User: A tryptophan sits on a loop in the binding site of this target, a DUF1801 domain-containing protein from a Chloroflexota bacterium. How does a 67-residue minibinder meet it?

Target: MNSKITPAEFLNAYPPPLRELANALRMFVKEIVPDAVEGVNGWGLLAYRVQMGKKSAYWGWIGADGDHAHLGFEYGILLHDPKNLLEGHNLRQVRYVTIRHPREIRKRDFAKLVRQAVEIAQRSDKRALLKLEQDARGI

Starting binder: SRRRRLRRLHRRRRREAYRLFARNGRSNRLVDAFFDDLADSFDDFDDLDELEDEYNSFLDFVSYRRR

This is the structural model for those sequences.
């Protein structure tokens, strides 16, 4: 029953503090990418795709746990991040930003990351770029 | 065929994930949820590389959540 849970149902399953954080990120994503394809995946994330004709590609996700929420980026290793906002540098490709309060959403800075993520997800050469970057970093 | 190769890769990665989770003493429920959802998404994939990207992202999430 994994893909049939609505985003609202998914958020409502969080405790109120986490729900507030995740919803703040969700509203931010809606502001930056109003046409994003939004859906709950089968393993507990609110995932985002970009539509490309008959196909779509994942670019990001929202999850919450403990005292924080994450806005994650599917191809995060490929993002230009001059302000060093991204976390998850021990991972092969995924990167994320963390908030513990809605005011921590750095709208302008996070929007630059989101726009890059959406663009990269649409690239036909994204896997080649990913492999090149992973090889350069020894991972 | 592409669909046959996609099913073969899906099965291979599923078995690999089962072995990884068993080695770490973890339940297969998350693996089942991911791979069942992935199978429902096969129409969205143009090639085998897209399945590989999803699988690698899943492995990242598994590592990330262990924290």

Model: That is the target's Trp43, contacted by the binder's Leu30 and Phe34 on helix 2 and Phe58 and Phe61 on helix 3. Elsewhere, acidic binder residues pair with the target's Arg49, Lys55 and Arg127. All structures and binding verdicts here come from computation, with nothing measured.

User: What does the binder substitution F61Y do? Phe61 lies against the target's Trp43, Leu45 and Trp61.

Model: It is predicted to improve binding and becomes the current lead. Tyrosine keeps the Trp43 and Leu45 contacts, and the binder's Ala33 now reaches Trp43. The hydroxyl has no evident partner, so the gain may reflect a small change in seating.

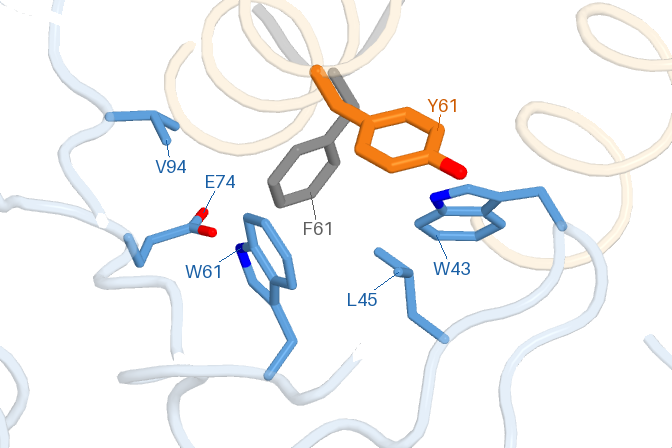
F61Y near target Trp43, Leu45 and Trp61, with the old side chain gray, the new one orange and target residues blue. Dashes in these pictures mark polar contacts in a single prediction; the description keeps to bonds found in a majority of the models.

User: And Y64I on helix 3? Tyr64 touches the target's Trp61, Leu91 and Tyr96, and hydrogen bonds to its His70.

Model: Predicted affinity is higher, so the current lead takes on Ile64. It meets the same neighbors without the hydrogen bond, suggesting that nonpolar fit matters more in this largely hydrophobic patch.

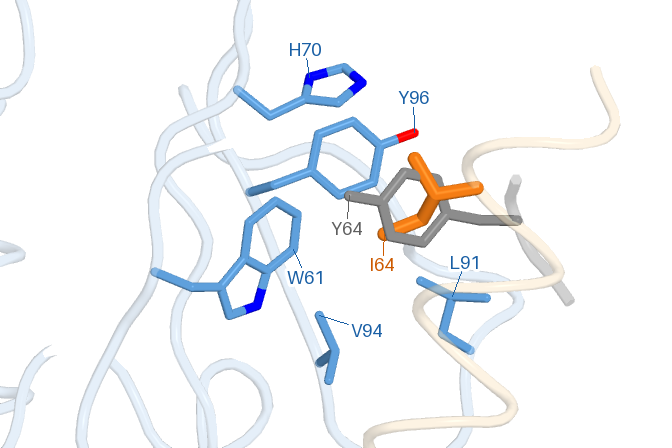
Y64I among target Trp61, His70, Leu91 and Tyr96.

User: Helix 2 has Asp37 against the target's Gly42 and Trp43. How does D37I fare?

Model: It scores far below the current lead. Isoleucine touches only Gly42, while the binder's Ala33 loses Trp43 and its Tyr61 loses the target's Trp61. A branched side chain may sit awkwardly against this loop.

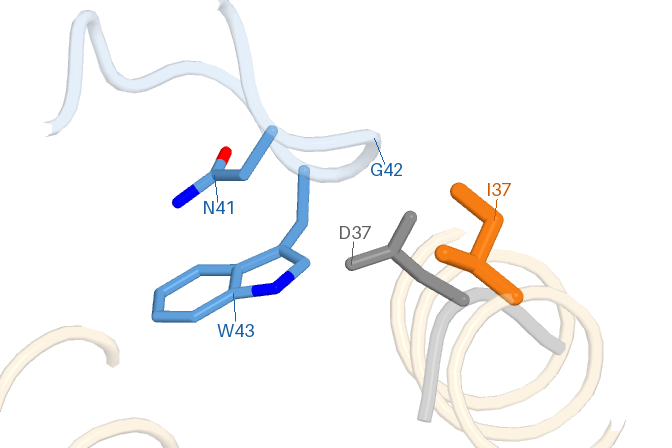
D37I beside target Asn41, Gly42 and Trp43.

User: What about F58L, where the binder's phenylalanine rests on the target's Trp43?

Model: It is predicted to be severely damaging, and no reliable binding arrangement emerges. Leucine is hydrophobic too, but probably cannot replace a flat ring against the tryptophan.

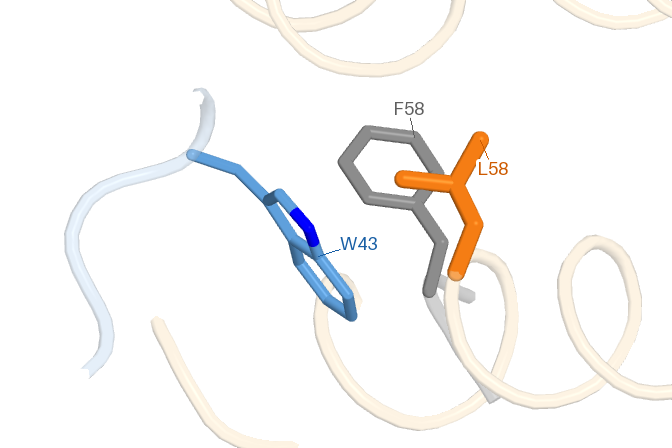
F58L next to target Trp43.

User: Phe34 meets the same tryptophan from helix 2. What happens with F34I?

Model: Predicted affinity is much lower, and the binder's placement becomes uncertain. The shorter, branched isoleucine may fail to cover Trp43 as phenylalanine does.

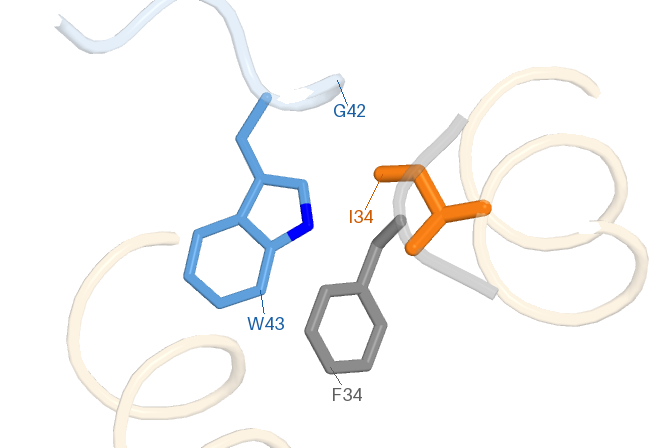
F34I near target Gly42 and Trp43.

User: Suppose the binder's Phe58, on the target's Trp43, becomes tyrosine in F58Y?

Model: That mutant scores below the current lead, though it falls less than F58L. The ring still contacts Trp43, so the contacts leave the loss unexplained. Perhaps the hydroxyl is poorly accommodated.

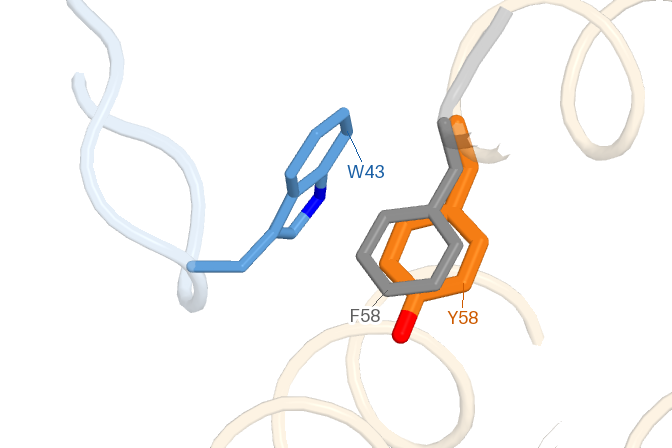
F58Y against target Trp43.

User: Consider F34Y+S57K+R67H. Phe34 contacts the target's Trp43, Ser57 hydrogen bonds to its Glu74, and Arg67 grazes its Tyr96.

Model: Together they are predicted to impair binding greatly. Tyr34 stays on Trp43, Lys57 lies against the target's Glu74 and Gln93, and His67 has no stable partner. The binder shifts, gaining some contacts but pulling its Ala33 and Asp37 off the tryptophan loop. No single substitution can be blamed.

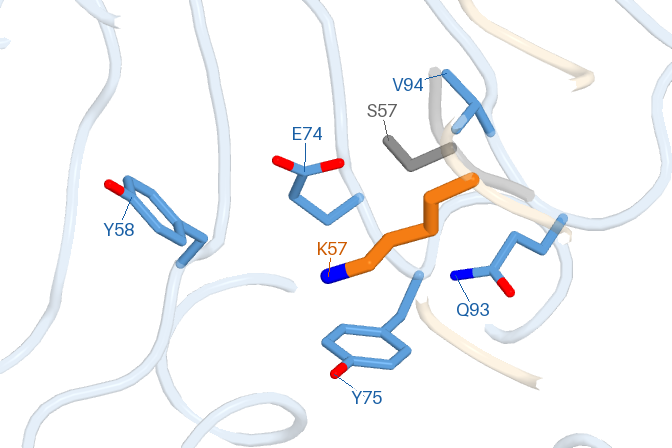
S57K near target Glu74, Tyr75 and Gln93.

User: Asp44, on helix 2, has a backbone hydrogen bond with the target's Lys55. What does D44L do?

Model: It is predicted to be tolerated, with no clear gain, so Asp44 stays. Leucine merely brushes the target's Arg49, and both the hydrogen bond and the binder's Leu30 contact with Trp43 disappear. Position 44 seems to contribute little.

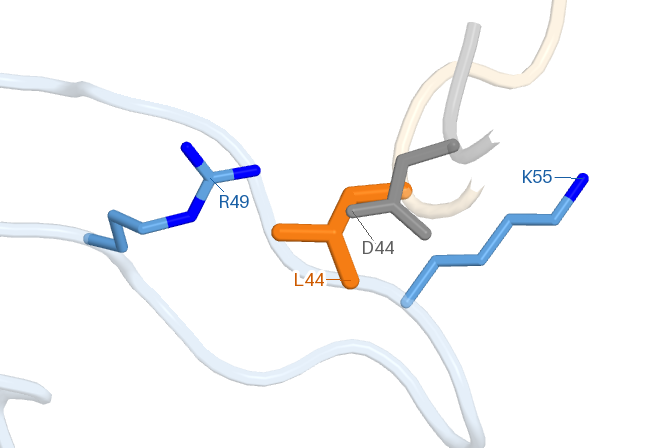
D44L beside target Arg49 and Lys55.

User: How about D46E+E54N+F58L? Asp46 forms a salt bridge with the target's Lys55, Glu54 sits near its like-charged Glu74, and Phe58 is on its Trp43.

Model: This mutant scores far below the current lead. Glu46 keeps the bridge, Asn54 skims the target's Tyr58, and Leu58 touches Trp43, but the binder's Ala33 and Asp37 lose that tryptophan. F58L is the likely cause, given its effect alone.

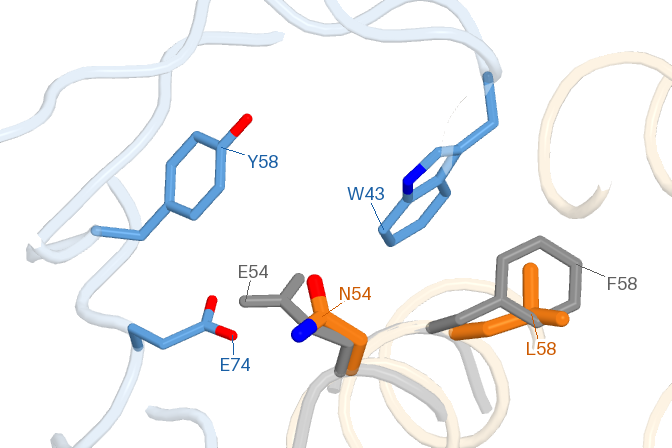
E54N and F58L with target Trp43, Tyr58 and Glu74.

User: Take L30P+N56Q+D60T+R67F. Leu30 touches the target's Trp43, Asn56 grazes its Arg92 and Gln93, and Arg67 its Tyr96. Asp60 lies along the target's Leu91 and hydrogen bonds to the backbone of Arg92, Gln93 and Val94.

Model: Predicted affinity drops steeply, with no dependable model of the complex. Proline could disrupt helix 2, and threonine may not reach those backbone groups, but the effects cannot be separated.

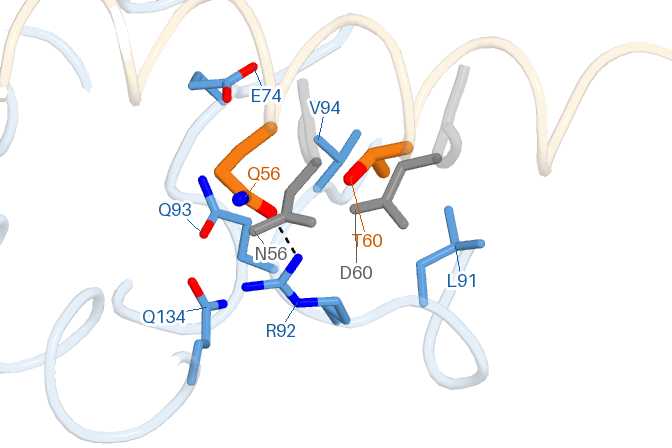
D60T and N56Q near target Leu91, Arg92, Gln93 and Val94.

User: What if the only change is L30A, at the binder leucine touching the target's Trp43?

Model: It is predicted to impair binding. Alanine scarcely reaches Trp43, and the binder's Asp37 loses both Gly42 and Trp43 on the target. Leucine's bulk probably helps seat helix 2.

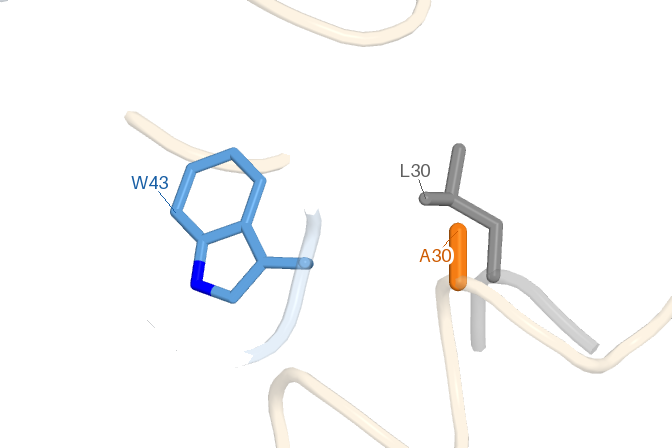
L30A beside target Trp43.

User: And F58M, putting a flexible side chain where the binder's ring meets the target's Trp43?

Model: The mutant scores far below the current lead and has no convincing docked position. Alongside leucine and tyrosine, this suggests that the spot favors an aromatic ring without a polar tip.

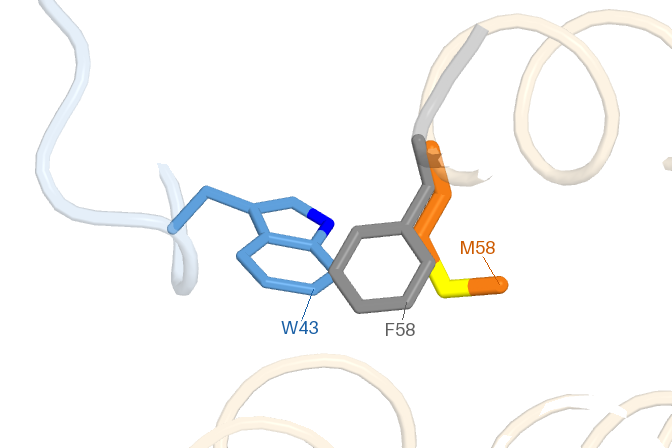
F58M next to target Trp43.

User: The binder's Tyr61 contacts the target's Trp43, Leu45 and Trp61. How does Y61A compare?

Model: Predicted affinity is about the same, and Tyr61 is retained. Alanine touches only Trp61, and the binder's Asp37 loses the target's Gly42. The ring appears dispensable despite its contacts, which do not explain why phenylalanine fares worse than tyrosine.

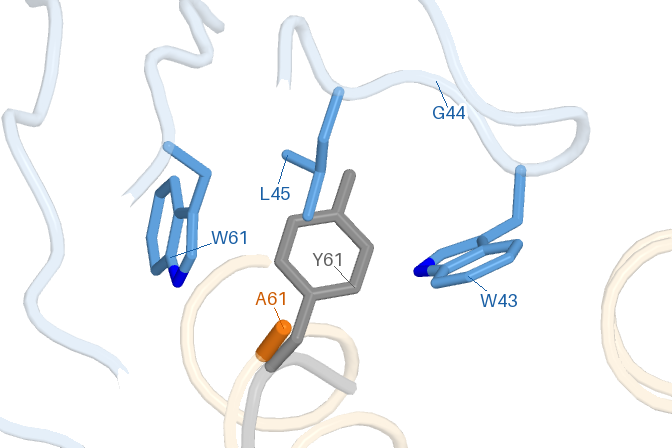
Y61A near target Trp43, Leu45 and Trp61.

User: What about S41R+D53E+N56Y? Ser41 has no regular partner, Asp53 hydrogen bonds to the target's Tyr75 and pairs with its Arg127, and Asn56 grazes its Arg92 and Gln93.

Model: The combination is predicted to be advantageous, and all three enter the current lead. The longer Glu53 keeps both interactions and also reaches the target's Leu130, while Tyr56 lies against Arg92. The binder's Glu54 no longer crowds the target's Glu74. These changes may outweigh placing Arg41 near the target's positive Arg49, though individual contributions are unknown.

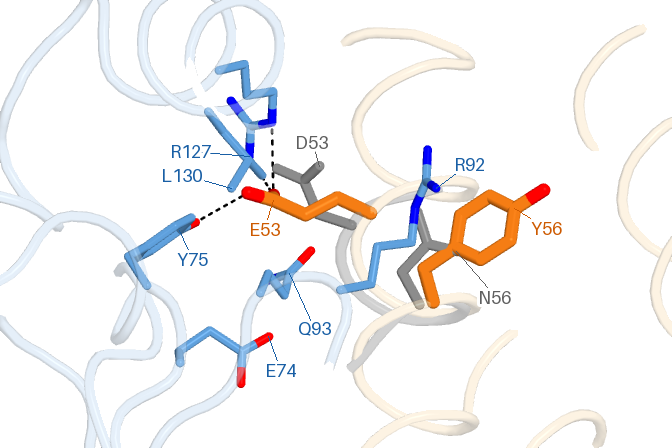
D53E and N56Y with target Tyr75, Arg92, Arg127 and Leu130.

User: Now L20I+E54Q+S57G+R67Q. Leu20, on helix 1, and Glu54 make no consistent contact, Ser57 hydrogen bonds to the target's Glu74, and Arg67 brushes its Tyr96.

Model: This scores above the current lead and replaces it. Gln54 settles on the target's Tyr58, and Gly57 gives up the hydrogen bond, lightly touching Glu74, Gln93 and Val94. Ile20 and Gln67 change little. The binder's Glu53 gains a backbone hydrogen bond with Gln93, while its Ile64 loses the target's His70. Less charge and bulk near Glu74 may help, but no substitution is isolated.

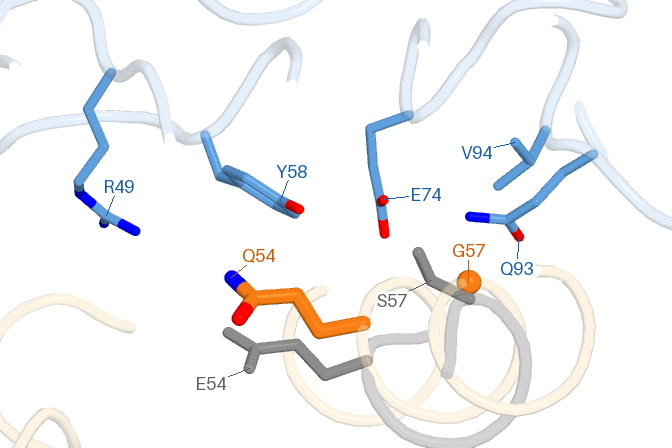
S57G and E54Q near target Tyr58, Glu74 and Gln93.

User: Asp60 nestles against the target's Leu91, Arg92 and Val94, hydrogen bonding to the backbone from Arg92 to Val94. What does D60Q do?

Model: It is predicted to be very damaging, although glutamine keeps those bonds. The binder's Glu53 loses its packing on the target's Tyr75 and its bond to Gln93, and Tyr56 leaves Arg92, despite new contacts from the binder's Asp47 and Asp49 to Arg127. A short, charged carboxylate probably suits these backbone groups better, while a longer amide may displace helix 3.

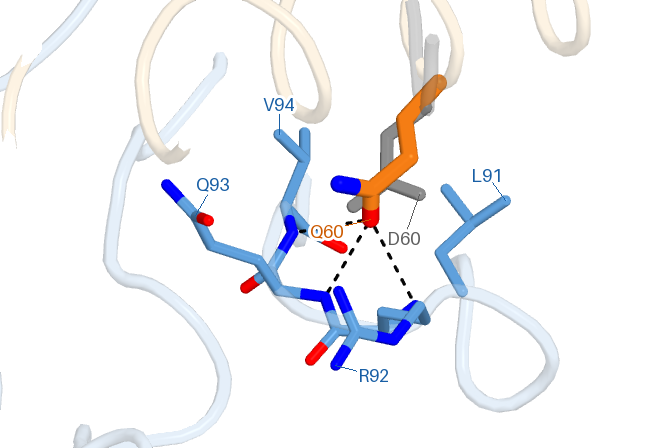
D60Q against target Leu91, Arg92, Gln93 and Val94.

User: And S63A, where the helix 3 serine only skims the target's Leu91?

Model: It scores level with the current lead, so Ser63 stays. Alanine makes the same glancing contact, suggesting that the hydroxyl adds little.

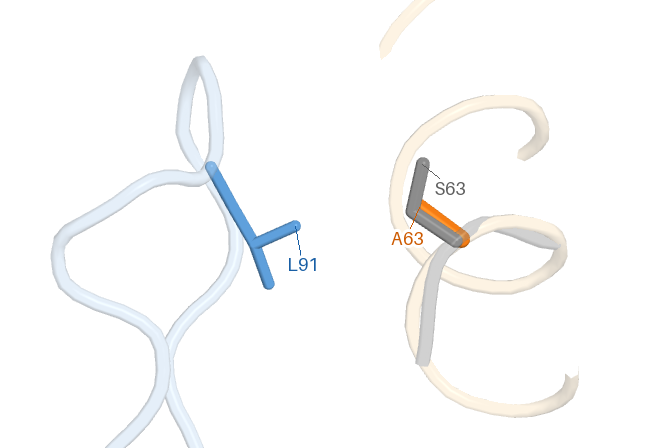
S63A beside target Leu91.

User: Which design is best overall, and what does this target want?

Model: The best carries L20I+S41R+D53E+E54Q+N56Y+S57G+F61Y+Y64I+R67Q. It scores far above the start, with a confidently predicted interface.

Final binder: SRRRRLRRLHRRRRREAYRIFARNGRSNRLVDAFFDDLADRFDDFDDLDELEEQYYGFLDYVSIRRQ

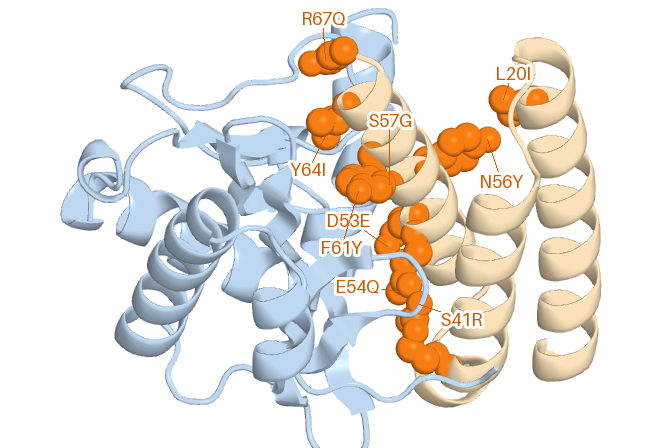
The final complex, with the target pale blue, the binder pale orange and side chains that differ from the start as orange spheres.

The predictions favor surrounding the target's Trp43 with phenylalanines at binder positions 34 and 58, supported by Leu30 and Asp37. They also favor the binder's Asp60 against the target's Arg92 to Val94 backbone, and its nonpolar Ile64 against the target's Trp61, Leu91 and Tyr96. Binder position 61 accepts tyrosine or alanine, and positions 44 and 63 tolerate the changes tried.

With support only from combined substitutions, the predictions favor the binder's Glu53 by the target's Tyr75 and Arg127, Tyr56 on its Arg92, and neutral Gln54 and small Gly57 near its Glu74. They argue against losing either phenylalanine ring, adding a hydroxyl at binder position 58, trimming Leu30 to alanine, placing isoleucine at 37, or exchanging Asp60 for glutamine.